# A nanobody against a primase-like DNA-binding domain

A phenylalanine at the end of a helix, its large aromatic ring next in sequence to a small alanine, marks the site considered here. The target is a primase-like DNA-binding domain-containing protein from Bacillales, possibly just one domain of it. Every structure and binding effect described below is computed, and none is measured.

Target sequence: MVGDFIKDNIVRDQGHKTSHKDLYEKYVEYCKGENEEPCSKNKFGRVMKAFDCGANTNCRGVRMHKGIRLKNEQKG

Starting nanobody: EVQLLESGGGEVQPGGSLRLSCAASGFTFSDYSFSWYRQAPGKQREWVSHINIGGIIVYAESVKGRFTISRDNAKNTLYLQMSSLRAEDTAVYYCARFTITEDGVEVVWGQGTLVTVKP

A model of the two together, with the target as the first chain:
């Protein structure tokens, strides 16, 4: 389901940052809309990394996915 | 011309095994990430597995432990080794060159190869 989420919802956007928490929440919503059970937040992170969409922790301890955004999110 | 050609599909009994191949041409295979997708009759195409340029691999939960994705950059070929096959694995299987762009995900699809697991 994560691969389907990425295909349908993710774009490259240089300079954009999206929190891991926000992405996972949208993935859970996507799964609910497909009547499917979401995988764990940790598994979601591993799949995102394999798709070259992985997160890093910034100096404040927040996991951020750099260079991608959700398709319907404003650039920015 | 960019092409992906799947092969290795066929009929198999439950618990059986098949190996799918995806021969790539028209681009530099080693520069790209690849997925396998499948589409069962009457259903939407669904993601199965992914392997990136660096060889990092992930699977959908429904196939983890039973399917193995691999790539051979020297032969420009992507593989899916399927084992412990079940009736719900019956589908047309597609290899996909997967690229995330500023305009969305660009996918180059193969023609598909049919896998039928007889009850």
């Amino acid at each position: 389901m994560v691969g389907d989420f990425i295909k349908d919802n993710i774009v490259r956007d240089q300079g954009h940052k999206t929190s891991h928490k926000d992405l996972y929440e949208k993935y859970v919503e996507y799964c609910k809309g497909e009547n499917e059970e979401p995988c764990s937040k940790n598994k979601f992170g591993r799949v995102m990394k394999a798709f070259d969409c992985g997160a890093n922790t910034n100096c404040r301890g927040v996991r951020m996915h750099k260079g991608i955004r959700l398709k319907n999110e404003q650039k920015g | 011309e960019v092409q992906l050609l799947e092969s290795g599909g066929g009929e198999v009994q439950p618990g059986g095994s098949l190996r799918l191949s995806c021969a790539a041409s028209g681009f530099t295979f080693s520069d790209y990430s690849f997925s396998w997708y499948r589409q069962a009759p009457g259903k939407q195409r669904e993601w199965v597995s992914h392997i990136n340029i660096g060889g990092i691999i992930v699977y959908a939960e429904s196939v983890k432990g039973r399917f193995t994705i691999s790539r051979d950059n020297a032969k420009n070929t992507l593989y899916l080794q399927m084992s412990s096959l079940r009736a719900e694995d019956t589908a047309v299987y597609y290899c996909a060159r997967f690229t995330i762009t500023e305009d969305g995900v660009e996918v180059v699809w193969g023609q598909g190869t049919l896998v039928t697991v007889k009850p």

Numbering runs sequentially along each chain, without an antibody scheme. The phenylalanine is the target's F51, and the binder's W47, H50 and F98 gather around it. On one side, CDR2 covers target V47, A50 and D52. On the other, CDR3 reaches across target K7 to the strand of I10, V11 and R12. Each step makes one or more substitutions in the parent sequence, meaning the best design so far, and is judged against it.

## The loops around target F51

For binding to the target, is S35R in CDR1 a predicted upgrade or downgrade?

Prediction: A large downgrade. The binder's serine only grazes target F51, and with arginine the nanobody has no reliable placement. A long, charged side chain probably cannot fit so close to the aromatic cluster.

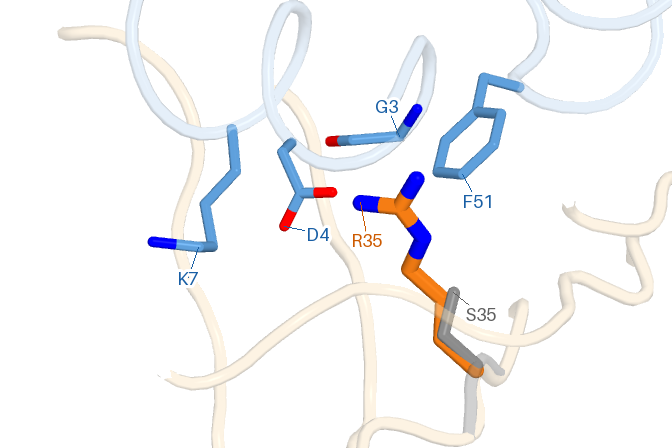
S35R laid onto the parent's pose, with the old side chain gray, the new one orange, and target G3, D4, K7 and F51 blue. Only one of the repeated predictions is pictured each time, with dashes for its possible hydrogen bonds; the discussion ignores those that don't recur across predictions.

If the I100W variant were made, would we expect it to lose grip on the target?

Prediction: Yes, its grip would loosen. This CDR3 isoleucine lies against target I10, V11 and R12. Tryptophan gives up V11 and reaches I6, F51 and C53, while binder F98 loses its contact with target I6. The ring touches more of the target, apparently at the expense of existing packing.

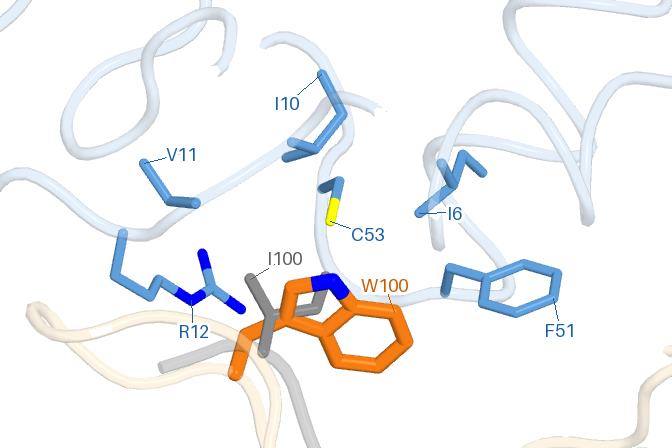
I100W among target I6, I10, V11, R12, F51 and C53.

What would you expect I53T in CDR2 to do to the strength of binding, if anything?

Prediction: Probably nothing. Neither isoleucine nor threonine makes lasting contact with the target here, which likely explains why polarity matters so little. The parent sequence keeps I53.

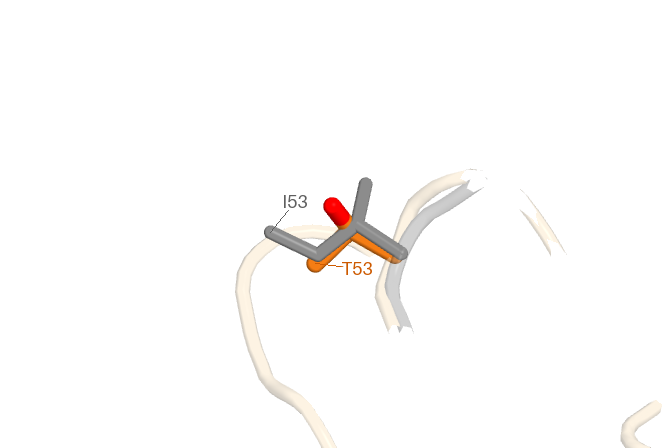
I53T, with no target residue near enough to be drawn.

Is the V105W variant modelled as a stronger or weaker binder than the parent sequence?

Prediction: Weaker. Valine in this CDR3 position rests on target K7, whose hydrocarbon stem suits a nonpolar neighbor. With tryptophan the binding arrangement becomes uncertain, perhaps because the ring needs more room than is available.

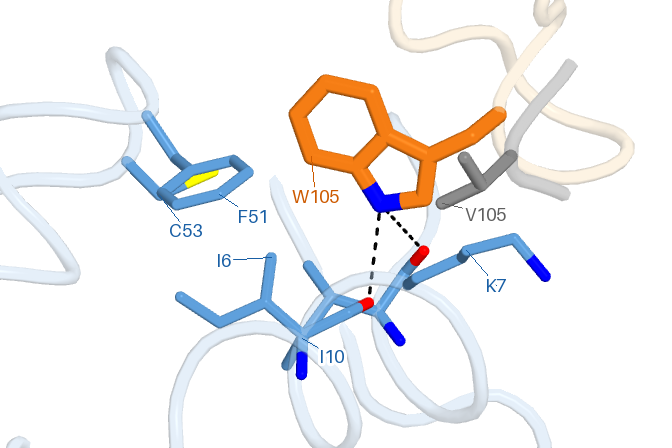
V105W with target I6, K7, I10, F51 and C53.

Should the I100Y variant be expected to bind more tightly than the parent sequence does?

Prediction: No, less tightly. Isoleucine's packing on the target strand gives way to a complex too uncertain to read contacts from. Together with the tryptophan result, this suggests that aromatic rings suit the position poorly.

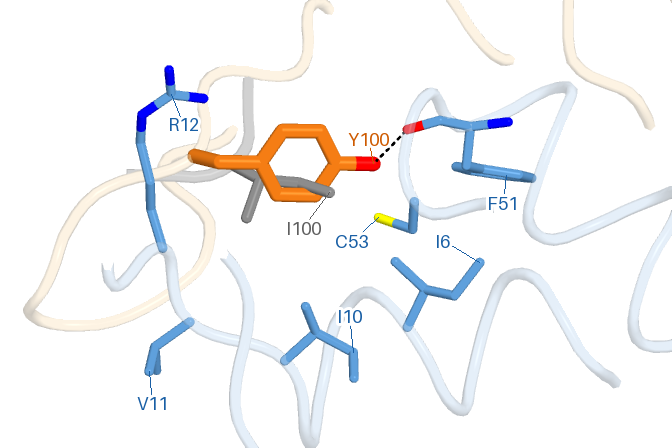
I100Y with target I6, I10, V11, R12, F51 and C53.

What happens to predicted binding if we go with I100L?

Prediction: It gets weaker. Leucine meets the same target residues, I10, V11 and R12, yet binder F98 again loses target I6. Leucine and isoleucine differ only in where they branch, so shape seems to matter here beyond hydrophobicity.

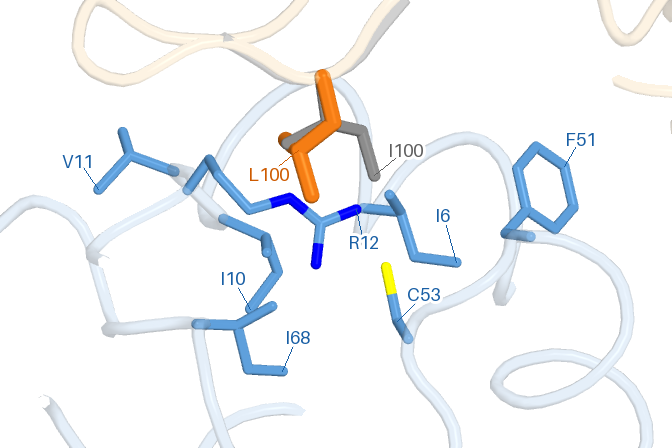
I100L with target I6, I10, V11, R12, F51, C53 and I68.

In CDR2, is N52L a predicted upgrade or downgrade for binding?

Prediction: A large downgrade. Binder N52 hydrogen bonds to target D52 and to the backbone of target A50. Leucine's side chain can make neither bond, and the variant finds no dependable docking position. Placing hydrocarbon against these polar groups is the likely cost. The starting design remains the parent sequence.

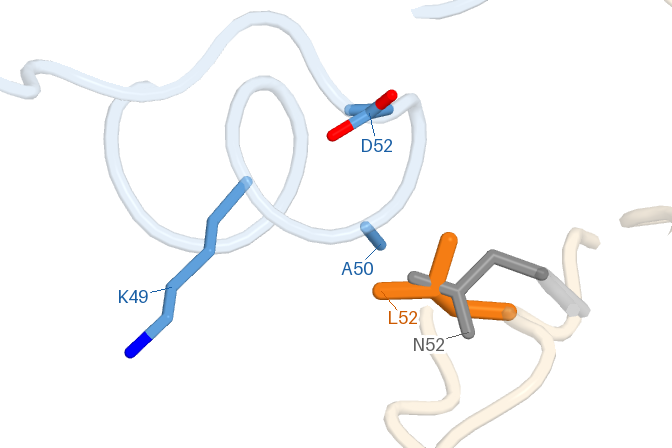
N52L beside target K49, A50 and D52.

## CDR3 along the target strand

If T101G and V105A were made together, would we expect the nanobody to lose grip?

Prediction: No, its grip would tighten. Glycine keeps threonine's backbone-to-backbone hydrogen bond with target R12, and alanine, like valine, sits against target K7. Binder I100 gains contact with target I6, while binder E102 leaves R12. Smaller side chains may let the loop settle more favorably, though this step cannot divide the credit. Both substitutions enter the parent sequence.

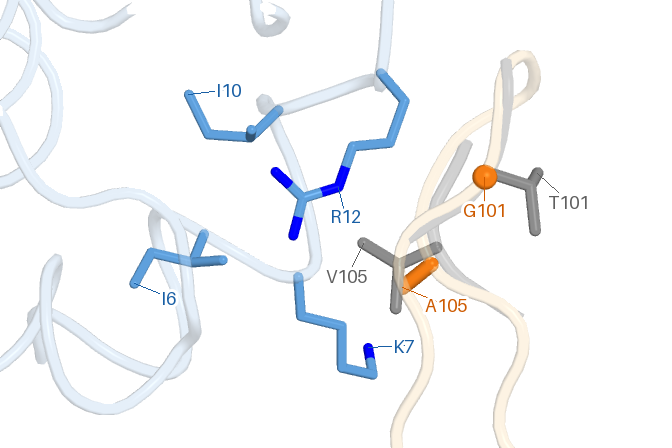
T101G and V105A with target I6, K7, I10 and R12.

What would you expect I100W combined with G101V to do to the strength of binding?

Prediction: Probably weaken it. Tryptophan trades target V11 for C53 and a hydrogen bond to the backbone of F51. Valine loses glycine's bond to target R12 and makes no steady contact. Binder V107 picks up target K7, but binder F98 loses I6. Tryptophan is already unfavorable alone, so valine's share is unclear.

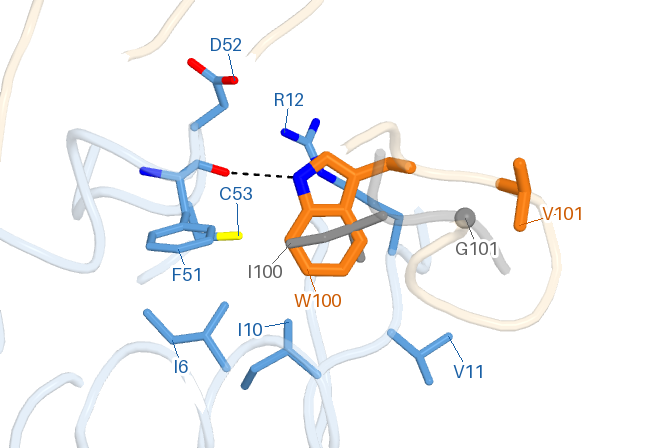
I100W and G101V with target I6, I10, V11, R12, F51, D52 and C53.

Is a variant with G101P and A105V modelled as a stronger or weaker binder than the parent sequence?

Prediction: Much weaker. Proline has no backbone NH to donate, and the bond from position 101 to target R12 disappears. Valine only skims target K7 and I10. The loop seems to rearrange: binder I100 and D103 now make backbone hydrogen bonds with R12, I100 leaves target I6, and binder E102 approaches the similarly charged target D13. Proline is a plausible cause, though it is not tested alone.

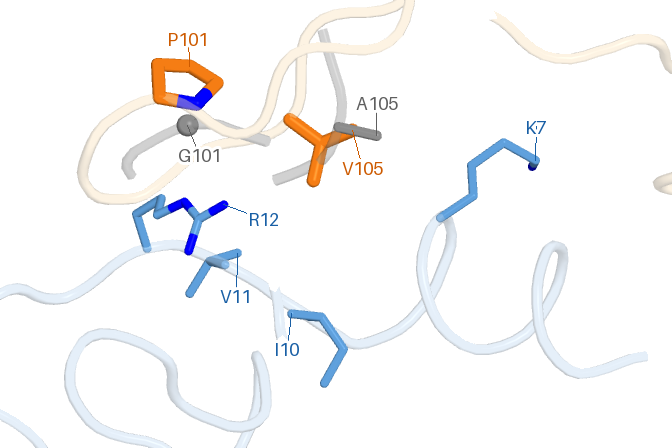
G101P and A105V with target K7, I10, V11 and R12.

## CDR2 over the target helix

Should the I56L variant be expected to bind more tightly than the parent sequence does?

Prediction: Yes, more tightly. Isoleucine rests on target A50 alone, whereas leucine also reaches K49. Branching one carbon farther from the backbone probably helps it span the helix surface. L56 is carried forward.

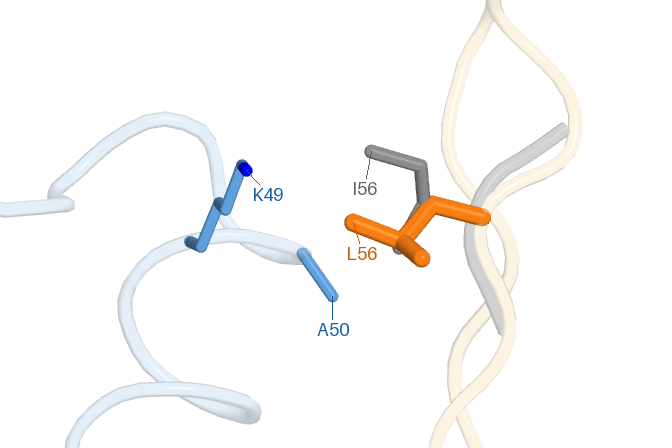
I56L beside target K49 and A50.

What happens to predicted binding with V58A?

Prediction: It improves. Valine touches target V47 and A50, and alanine keeps only V47. Elsewhere, binder N52 gains packing against target D52 and binder W109 against target K7, while binder Y59 loses its backbone hydrogen bond to target K43. The local contacts do not explain the gain, although less bulk may let the whole nanobody seat differently. A58 joins the parent sequence.

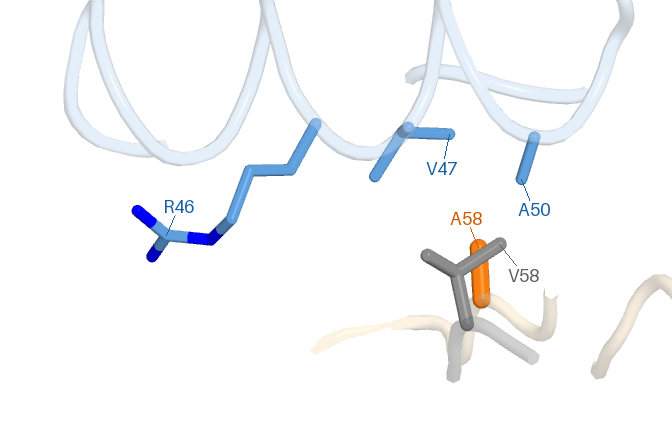
V58A beside target R46, V47 and A50.

Is I57F, between those two positions, a predicted upgrade or downgrade?

Prediction: Neither; a sideways move. Both side chains merely brush target A50, so the ring seems to have little to work with. Binder K64 also comes near target R46, another positive charge, with no evident net cost. I57 stays.

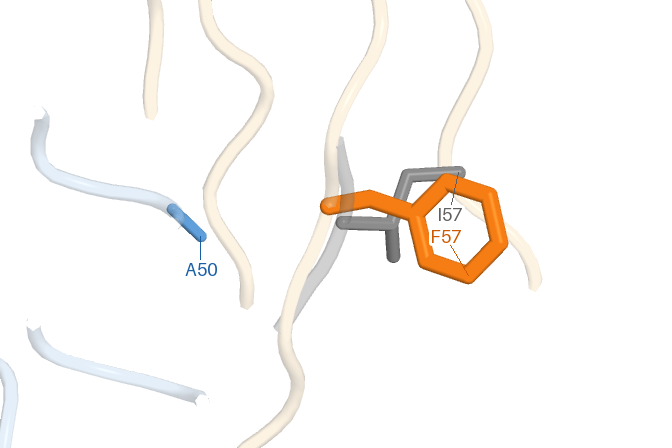
I57F near target A50.

## The strand and the edges of the site

If the G101E variant were made, would we expect it to lose grip on the target?

Prediction: No, its grip stays about the same. Glutamate preserves the backbone bond with target R12, and binder V107 gains contact with target K7. Glycine thus appears dispensable when the backbone can still pair with the strand. The parent sequence retains G101.

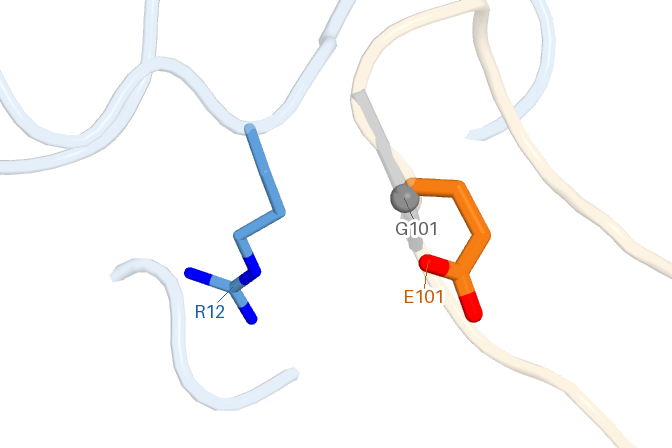
G101E beside target R12.

What would you expect Y59Q in CDR2, together with G104Y in CDR3, to do to binding?

Prediction: Probably nothing. Binder Y59 hardly meets target K43, and glutamine restores the backbone hydrogen bond there. At position 104, glycine grazes target I10, V11 and K71, and tyrosine grazes just the latter two. The effects may be small or may cancel, and neither substitution is kept.

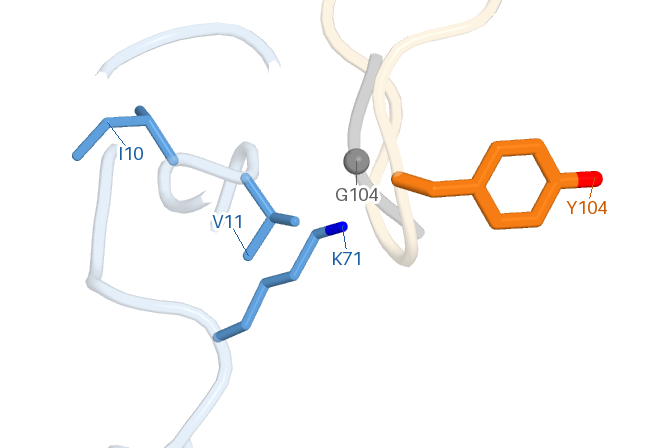
G104Y near target I10, V11 and K71.

With A105V alone, is the nanobody modelled as a stronger or weaker binder than the parent sequence?

Prediction: Neither, about on par with it. Both residues lie against target K7. Binder E102 and V107 gain contacts with target R12 and K7 respectively, while binder K64 nears the like-charged target R46. A105 stays. This tolerance hints that position 101 drives both the gain with T101G and the loss with G101P, although the parent sequence has since changed.

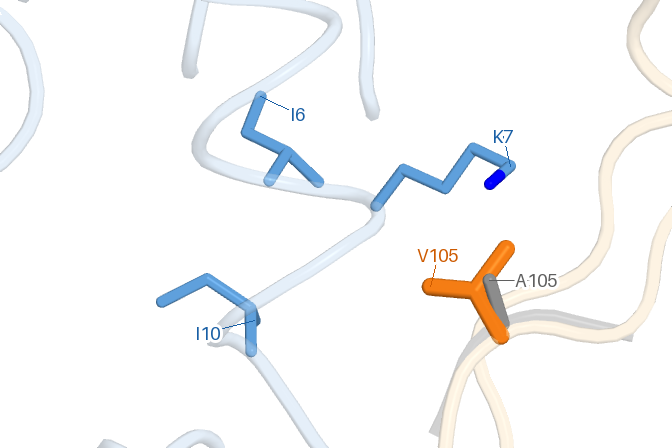
A105V with target I6, K7 and I10.

## The whole interface

The best design overall carries I56L, V58A, T101G and V105A. It is predicted to bind far better than the starting nanobody, with a confidently modelled interface.

Final nanobody: EVQLLESGGGEVQPGGSLRLSCAASGFTFSDYSFSWYRQAPGKQREWVSHINIGGLIAYAESVKGRFTISRDNAKNTLYLQMSSLRAEDTAVYYCARFTIGEDGAEVVWGQGTLVTVKP

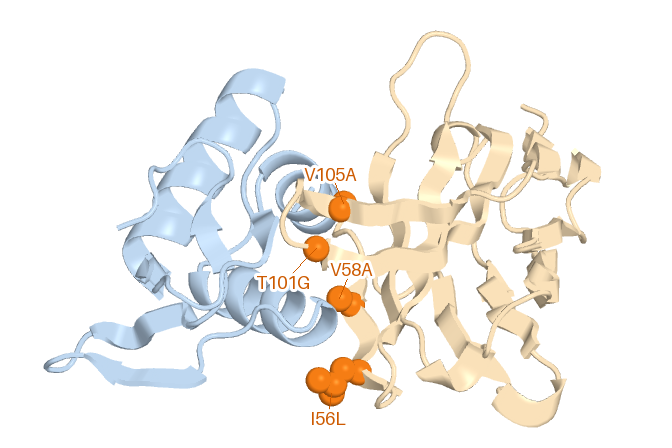
The final complex, with the target pale blue, the binder pale orange and side chains that differ from the start as orange spheres.

What, then, does this target want? The predictions favor a design with binder W47, H50 and F98 around target F51, binder Y37 and W109 against target K7, and a salt bridge from binder E61 to target K43, though no step tests these positions. They favor the polar amide of binder N52 facing target A50 and D52. Along the helix, they prefer leucine at binder position 56 for its apparent reach, and a small alanine at 58.

In CDR3, they favor isoleucine at 100, a residue at 101 whose backbone pairs with target R12, such as glycine or glutamate, and alanine or valine at 105. They advise against arginine at 35, leucine at 52, leucine or the larger aromatics at 100, tryptophan at 105 and, probably, proline at 101.